Scientist: How does a nanobody grip a surface where aromatic and aliphatic side chains lie among charges of both signs? It has to cover the oily parts without leaving polar groups short of partners. That is the problem at this site on a DUF3795 domain-containing protein from Phycisphaerae.

The target sequence is: MEPIVAKCGYRCDLCLFFEANFAGGPGPDRISEAFARYYDCQLAPEAIRPCKGCHEGAEAPDKDCRVYPCVREKGLQNCGQCPAFGCETLKTRMDVVEECLAKHPNVSEEDYRLFFGPYLSRAPLTEIHRSARD

The starting nanobody is: QVQLVESGGGLVQPGGSLRLSCAASGFPFSDRTNSWVRQAPGEGFEWVSSINWDGRTEDGDSAKGRFTTSRDDAKNTLYLQMSNLQPEDTGVYYCATHRYLHRHEVNKSWGQGTQVTVSS

Structure prediction before any mutation:
């Protein structure tokens, strides 16, 4: 699958919730256990549903996302293209996953790839920003 | 380190008023949805109200018409103004801040709570 970079830099093409990946993913029970372990999130397996992404006219996937309306109003594809890259709004978004990962230094390669990697947006957005300024 | 410290609880007679405060630190308070949650003796948690980053509030059924949630971003403080209190409002009131990964709330943070008692 071609890379799909969300407005906040999440890799939808790697995301376990993205509808193209959902049927072949780790399944609701494993997702529920990992979210409880890594994110202190009580996510019932039966509540887990596939996601269509944030760029097809849908609302932002989460309630507090300030990135979605900001990127949309500026006519950008993602925060990497913004002159104000690295702003507090984006930093707050990126910190969620980075802080949780820091609490689990012994995370397995597989769990890292499934539950953290798709949501570690600092590196891909930094590269997009560097390219956009060049 | 996320910290949420509630205060302003106490004993009040039915029909009375209280103003609860929640002093927040260690996170970008103004960029979050912050909320009040309560727990009556022997019962589960009940969402009372929330205020999001753009100042919009949402109220639970128990709060409508009687409670007002507000915030002071300069002081990183969340407020709950309660009026016309009734014995059913007795409980521990908690301040919470919400974070999301995707559409799921993650890494929930709560204060220690402040006791509100409404009795004659």
């Amino acid at each position: 699958m071609e890379p799909i970079v969300a407005k906040c830099g999440y890799r939808c093409d790697l995301c376990l919730f993205f509808e193209a990946n959902f049927a072949g993913g780790p399944g609701p029970d494993r997702i529920s256990e990992a979210f409880a372990r890594y994110y202190d999130c009580q996510l019932a397996p039966e509540a887990i549903r596939p996601c269509k992404g944030c760029h097809e006219g849908a609302e932002a996937p989460d309630k507090d996302c300030r990135v979605y309306p900001c990127v949309r109003e500026k006519g950008l594809q993602n925060c990497g293209q913004c002159p104000a890259f690295g702003c507090e709004t984006l930093k707050t978004r990126m910190d969620v996953v980075e802080e949780c990962l820091a609490k689990h230094p012994n995370v397995s390669e597989e769990d890292y790839r499934l539950f953290f990697g798709p949501y570690l947006s600092r590196a891909p957005l930094t590269e997009i920003h560097r390219s956009a300024r060049d | 380190q996320v910290q949420l410290v509630e205060s302003g609880g106490g004993l009040v007679q039915p029909g009375g008023s209280l103003r609860l405060s929640c002093a927040a630190s260690g996170f970008p308070f103004s960029d979050r949805t912050n909320s009040w949650v309560r727990q009556a003796p022997g019962e589960g948690f009940e969402w009372v109200s929330s205020i999001n980053w753009d100042g919009r509030t949402e109220d639970g059924d128990s709060a409508k018409g009687r409670f007002t949630t507000s915030r002071d971003d300069a002081k990183n403080t969340l407020y709950l103004q309660m009026s016309n209190l009734q014995p059913e409002d007795t409980g521990v009131y908690y301040c919470a801040t919400h974070r999301y990964l995707h559409r799921h709330e993650v890494n929930k943070s709560w204060g220690q709570g402040t006791q509100v008692t409404v009795s004659s």

Colleague: All the structures and binding outcomes here are computed predictions, not measurements. Numbering runs sequentially along each chain and follows no antibody scheme.

Scientist: What does Arg99Tyr/Leu101Tyr do in the binder's CDR3 loop?

Colleague: Predicted affinity falls, so the starting design remains the reference, the best so far on which each change is made. Arg99 lies against target Val96 and forms a salt bridge with Glu99, while Leu101 sits among target Tyr10, Phe35, Tyr39 and Tyr119. The new complex cannot be modelled reliably, so what the tyrosines do is unknown.

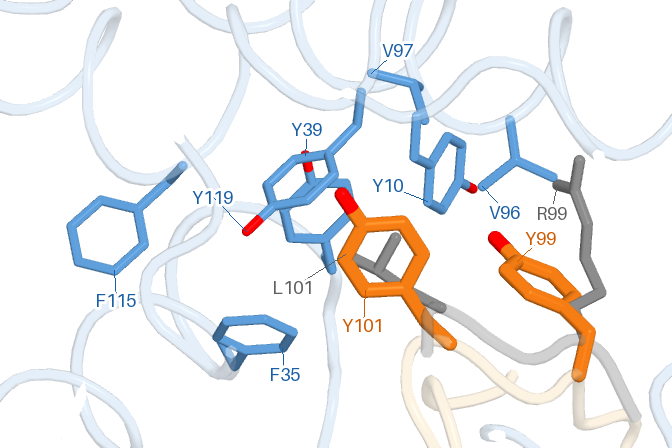
Arg99Tyr/Leu101Tyr is shown with old side chains gray, new ones orange and target residues blue, including Tyr10, Phe35, Tyr39 and Val96. Only one of the repeated predictions is pictured each time, with dashes for its possible hydrogen bonds; the text goes by what most predictions agree on, which may be fewer bonds.

Scientist: And Glu58Asp/His98Leu?

Colleague: That pair is predicted to be harmless, but it brings no gain and is not kept. Glu58 in CDR2 forms a salt bridge with target Lys63, and His98 in CDR3 only grazes target Asp64. Aspartate preserves the negative charge, though the structure is too uncertain to say whether the bridge survives.

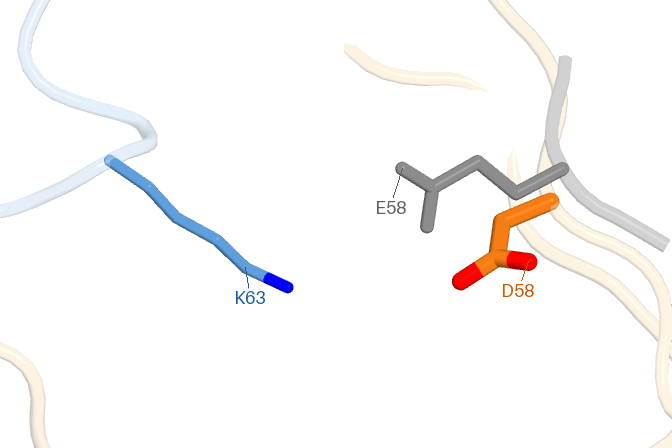
Glu58Asp is shown with target Lys63.

Scientist: What about Glu58Val?

Colleague: It is predicted to weaken binding and is dropped. No dependable structure emerges, but valine cannot form a salt bridge with target Lys63, so the missing charge is a plausible cause.

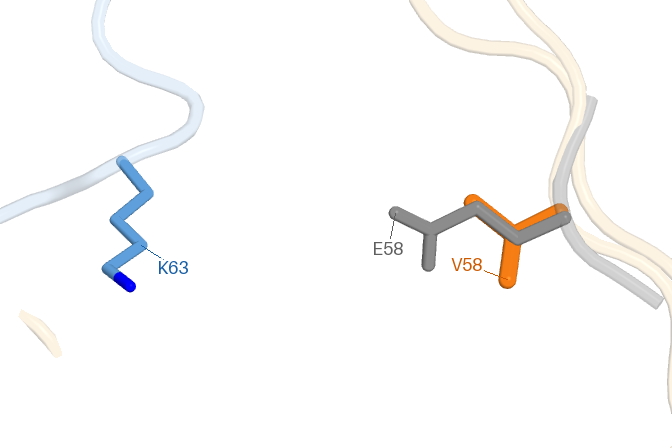
Glu58Val appears beside target Lys63.

Scientist: How does Arg99Met/Arg103Trp fare?

Colleague: It gives a predicted loss, and the reference stands. Methionine gives up the charge that pairs with target Glu99. Arg103, also in CDR3, hydrogen-bonds to the backbone of target Arg49 and Pro50, despite lying near Arg49's positive charge. The new contacts are unresolved, and either change could be responsible.

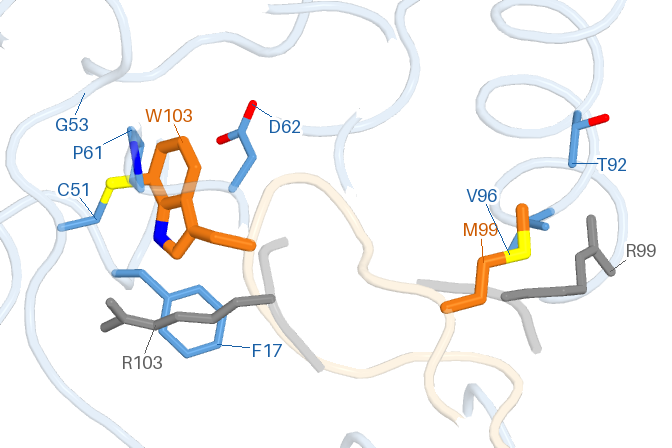
Arg99Met/Arg103Trp is shown with target Phe17, Pro61, Asp62, Thr92 and Val96.

Scientist: And Arg99Tyr alone?

Colleague: By itself it is predicted to be harmful, so arginine stays. Tyrosine cannot be placed with confidence. Arginine probably suits this spot because its hydrocarbon stem rests on target Val96 while its charged tip reaches Glu99.

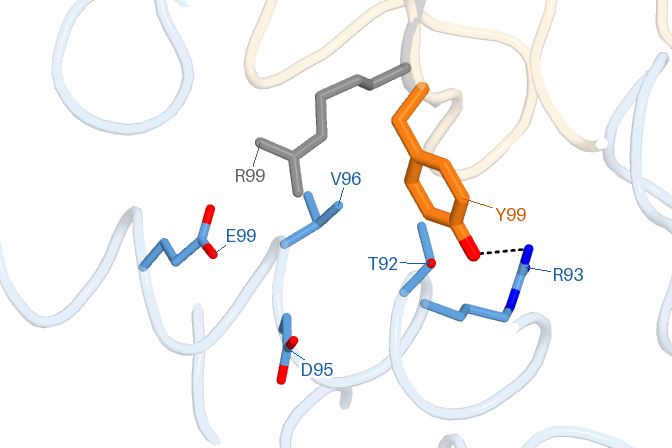
Arg99Tyr is drawn with target Thr92, Asp95, Val96 and Glu99.

Scientist: What happens with Asp31Glu in CDR1?

Colleague: Predicted affinity rises, and this design becomes the reference. Aspartate forms a salt bridge with target Arg66 but lies near the like charge of Glu88. Glutamate keeps the bridge, hydrogen-bonds to target Thr89, and rests against Arg66, Glu88, Thr89 and Thr92. Its extra methylene seems to supply the reach. Binder Trp53 also gains contact with target Pro69 and a hydrogen bond to the Asp64 backbone.

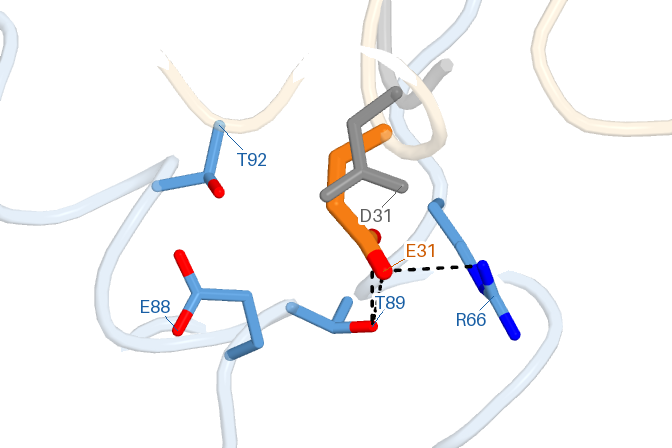
Asp31Glu is shown with target Arg66, Glu88, Thr89 and Thr92.

Scientist: What about Tyr100His/His104Phe in CDR3?

Colleague: Together they are predicted to strengthen binding, and both are carried forward. Tyr100 leans on target Lys63, whereas histidine only brushes nearby residues, including Asp62, Asp64 and Arg93. His104 touches target Leu43, and phenylalanine extends that contact to Phe17 and Phe35. Elsewhere, binder His102 gains a backbone hydrogen bond to target Tyr10, while binder Leu101 shifts from target Tyr10 and Val97 to Tyr119. Better coverage of the hydrophobic patch may explain the gain, but neither change is tested alone.

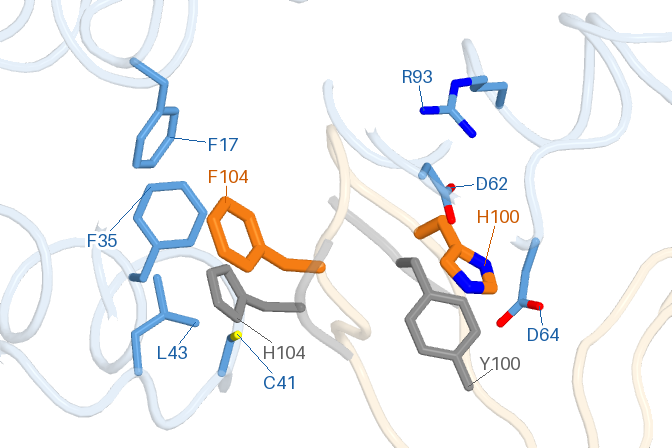
Tyr100His/His104Phe appears with target Phe17, Phe35, Leu43, Asp62, Asp64 and Arg93.

Scientist: And Glu31Asp/His100Arg?

Colleague: Predicted affinity is about level, so the reference is unchanged. Aspartate keeps the bridge to target Arg66 but loses the hydrogen bond to Thr89 and the close fit against both. Arginine replaces histidine's light contacts with salt bridges to target Asp62 and Asp64. A loss at one position may offset a gain at the other.

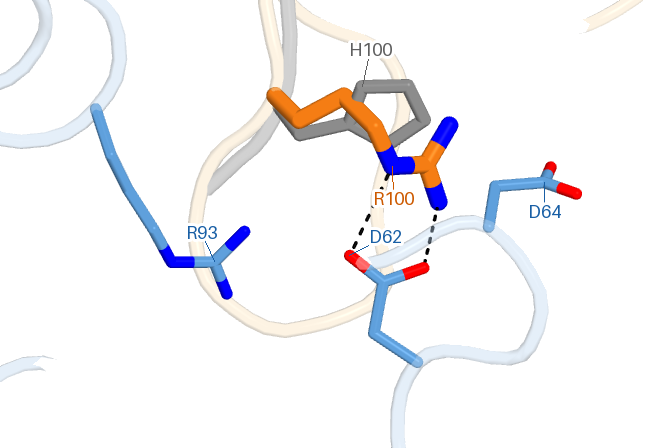
His100Arg is shown with target Asp62, Asp64 and Arg93.

Scientist: What comes of Pro28Glu/Arg99Lys?

Colleague: A large predicted loss, and neither is kept. Pro28 in CDR1 rests on target Glu88, while glutamate finds no lasting contact, perhaps because the acids repel. Lysine still touches target Val96 and bridges to Glu99, and it also meets Thr92. However, binder Glu31 no longer packs against target Arg66, and binder Asn107 loses its backbone hydrogen bond with target Tyr39. The damage cannot be assigned to either change alone.

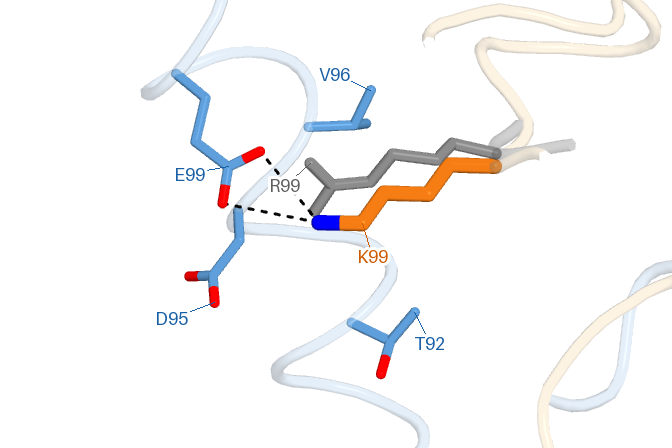
Arg99Lys is drawn with target Thr92, Asp95, Val96 and Glu99.

Scientist: How about Glu105Tyr/Lys108His, further along CDR3?

Colleague: The pair is predicted to be helpful and makes the new reference. Glu105 puts a negative charge near target Asp64, whereas tyrosine lies against that aspartate and hydrogen-bonds to it. Lys108 has no stable partner, whereas histidine contacts target Asp40 and bonds to its backbone. Binder Asn107 also gains contact with target Cys100 and a hydrogen bond to Lys103. Relieved repulsion and added anchoring could both contribute.

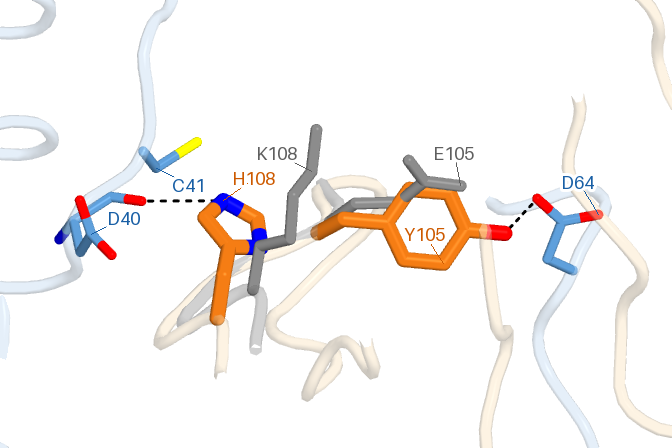
Glu105Tyr/Lys108His is shown with target Asp40, Cys41 and Asp64.

Scientist: What does Asn107Phe do?

Colleague: Predicted affinity falls sharply, so asparagine stays. Asn107 pairs backbone to backbone with target Tyr39, touches Cys100 and hydrogen-bonds to Lys103. There is no trustworthy structure with phenylalanine, but a bulky nonpolar ring may not fit where the small amide does.

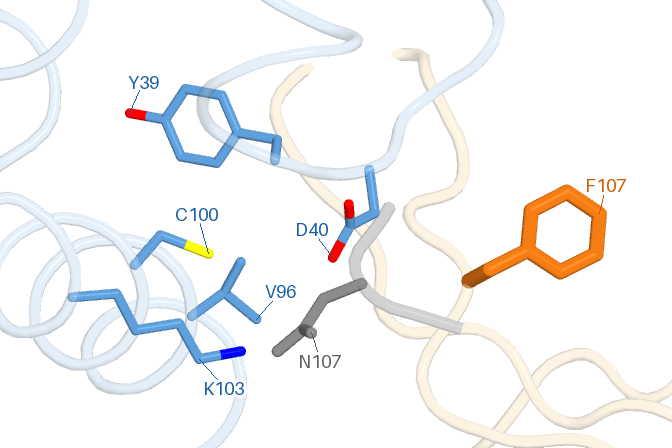
Asn107Phe appears with target Tyr39, Asp40, Cys100 and Lys103.

Scientist: And Arg99Phe?

Colleague: It is predicted to be very harmful and is discarded. Its placement is uncertain, but like tyrosine, phenylalanine cannot replace the salt bridge to target Glu99. Both results suggest that a neutral ring is a poor substitute for this flexible, charged side chain.

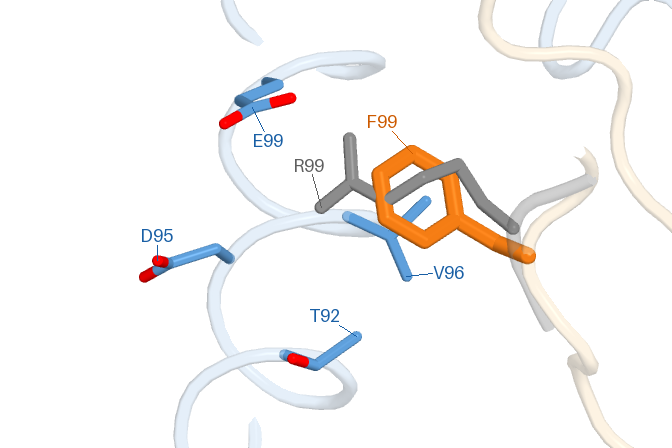
Arg99Phe is shown with target Thr92, Asp95, Val96 and Glu99.

Scientist: What about Val106Leu/Asn107Leu?

Colleague: This is predicted to weaken binding greatly, and the reference holds. Val106 fits against target Tyr39 and Cys41, right beside the backbone pairing made by binder Asn107. The leucines cannot be located reliably. Extra bulk or the loss of the amide might disturb this stretch.

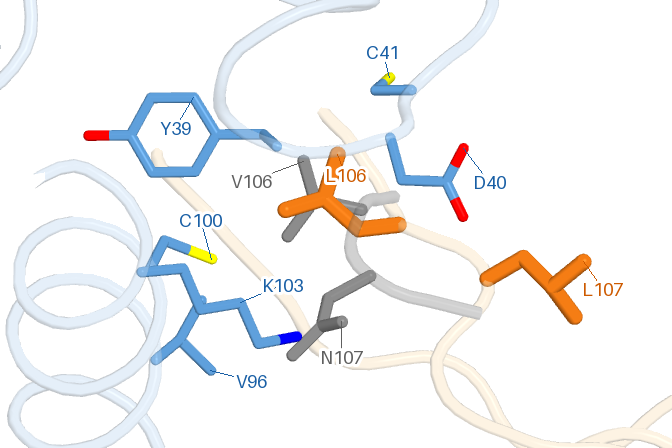
Val106Leu/Asn107Leu is drawn with target Tyr39, Cys41, Cys100 and Lys103.

Scientist: How does the design with Leu101Val/Arg103Tyr fare?

Colleague: Its predicted affinity falls steeply, so it is set aside. Leucine reaches target Phe35, Tyr39 and Tyr119. The shorter valine keeps Tyr39 but trades the other rings for Val96 and Val97. Tyr103 preserves arginine's bond to the target Arg49 backbone and its contact with Asp62. Binder Asn107, meanwhile, loses its hold on target Tyr39 and Cys100. Poorer filling of the aromatic pocket may shift the loop, though the two changes are not separated.

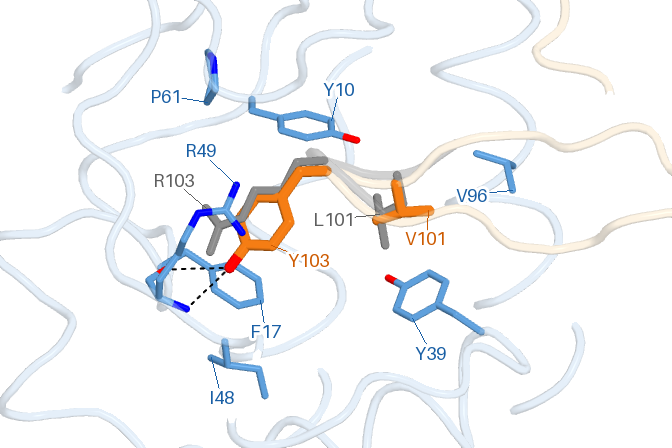
Leu101Val/Arg103Tyr is shown with target Tyr10, Tyr39, Arg49, Pro61 and Val96.

Scientist: And Ser30Phe/His108Gln?

Colleague: The result is a predicted loss, and neither is retained. Position 30 in CDR1 only skims target Arg66 with either side chain. Glutamine loses histidine's contacts with target Asp40, which may be the cost. Binder Trp53, Tyr105 and Asn107 also lose contacts with target Cys65, Asp64 and Lys103, respectively.

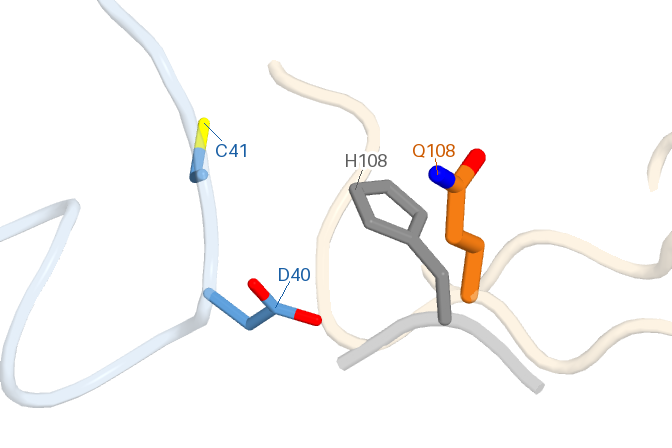
His108Gln appears with target Asp40 and Cys41.

Scientist: What happens with His100Arg/Tyr105Pro?

Colleague: Predicted binding is essentially unchanged, and the reference stays. In it, His100 hydrogen-bonds to target Asp62 and Arg93. Arginine forms salt bridges with Asp62 and Asp64 but approaches the positive Arg93. Proline gives up tyrosine's grip on target Asp64 and scarcely reaches Cys41. These effects may cancel.

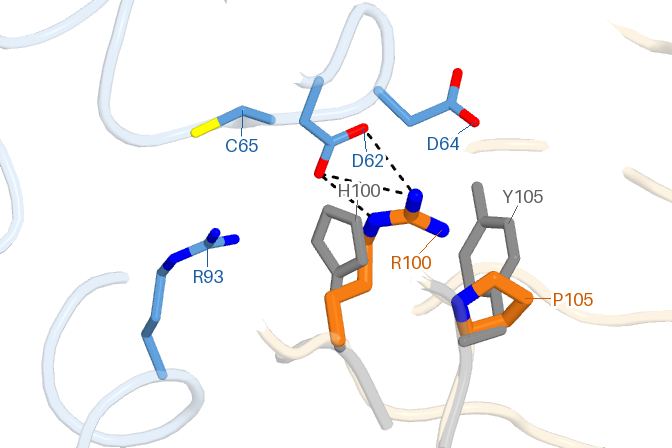
His100Arg/Tyr105Pro is shown with target Asp62, Asp64, Cys65 and Arg93.

Scientist: What does Asn52Pro do in CDR2?

Colleague: It brings a predicted gain and is kept. Asparagine hydrogen-bonds to target Asp64, whereas proline simply rests against it. Binder Ser30 gains a backbone hydrogen bond to target Arg66, while binder Trp53 loses contact with target Cys65, and binder Asn107 loses its bond to target Lys103. These exchanges do not clearly explain the gain. Proline may stiffen the loop in a suitable shape.

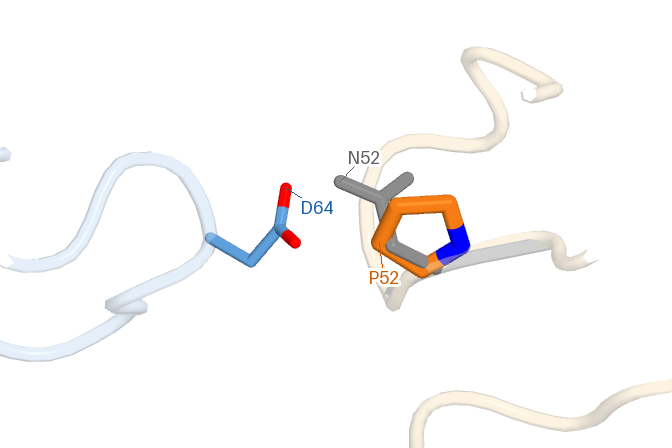
Asn52Pro is drawn with target Asp64.

Scientist: Which design is best overall?

Colleague: The one carrying Asp31Glu/Asn52Pro/Tyr100His/His104Phe/Glu105Tyr/Lys108His. It is predicted to bind far better than the start, and its interface is modelled with confidence.

Its sequence is: QVQLVESGGGLVQPGGSLRLSCAASGFPFSERTNSWVRQAPGEGFEWVSSIPWDGRTEDGDSAKGRFTTSRDDAKNTLYLQMSNLQPEDTGVYYCATHRHLHRFYVNHSWGQGTQVTVSS

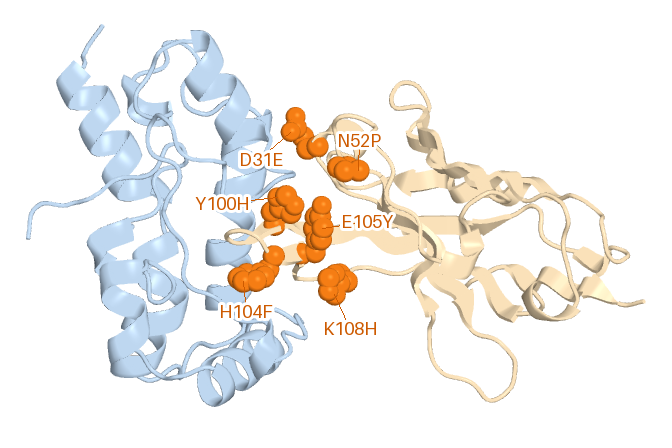
The whole final complex shows the target in pale blue and the binder in pale orange, with side chains that differ from the start as orange spheres.

Scientist: So what does this target want from a binder?

Colleague: The predictions favor an interface carried mainly by CDR3, with hydrophobic side chains on the target's aromatic patch. Binder Leu101 meets target Phe35, Tyr39 and Tyr119, binder Phe104 covers target Phe17, Phe35 and Leu43, and binder Val106 lies against target Tyr39 and Cys41. Beside them, the predictions favor a small polar residue at 107, where asparagine pairs with the target backbone.

Around that patch, they favor matched charges with enough reach: binder Glu31 for target Arg66, an acid at 58 for target Lys63, and Arg99 for target Glu99. The target's Asp62, Asp64 and Asp40 suit hydrogen-bonding rings, supplied by binder His100, Tyr105 and His108, although each arrives with a second change and none is shown to be essential. Proline is favored at binder position 52.

The clearest things to avoid are aromatic rings at 99, phenylalanine at 107 and valine at 58. Paired changes also caution against shortening Leu101, replacing His108, or placing acids at 28 and 105, where they face the target's own negative charges.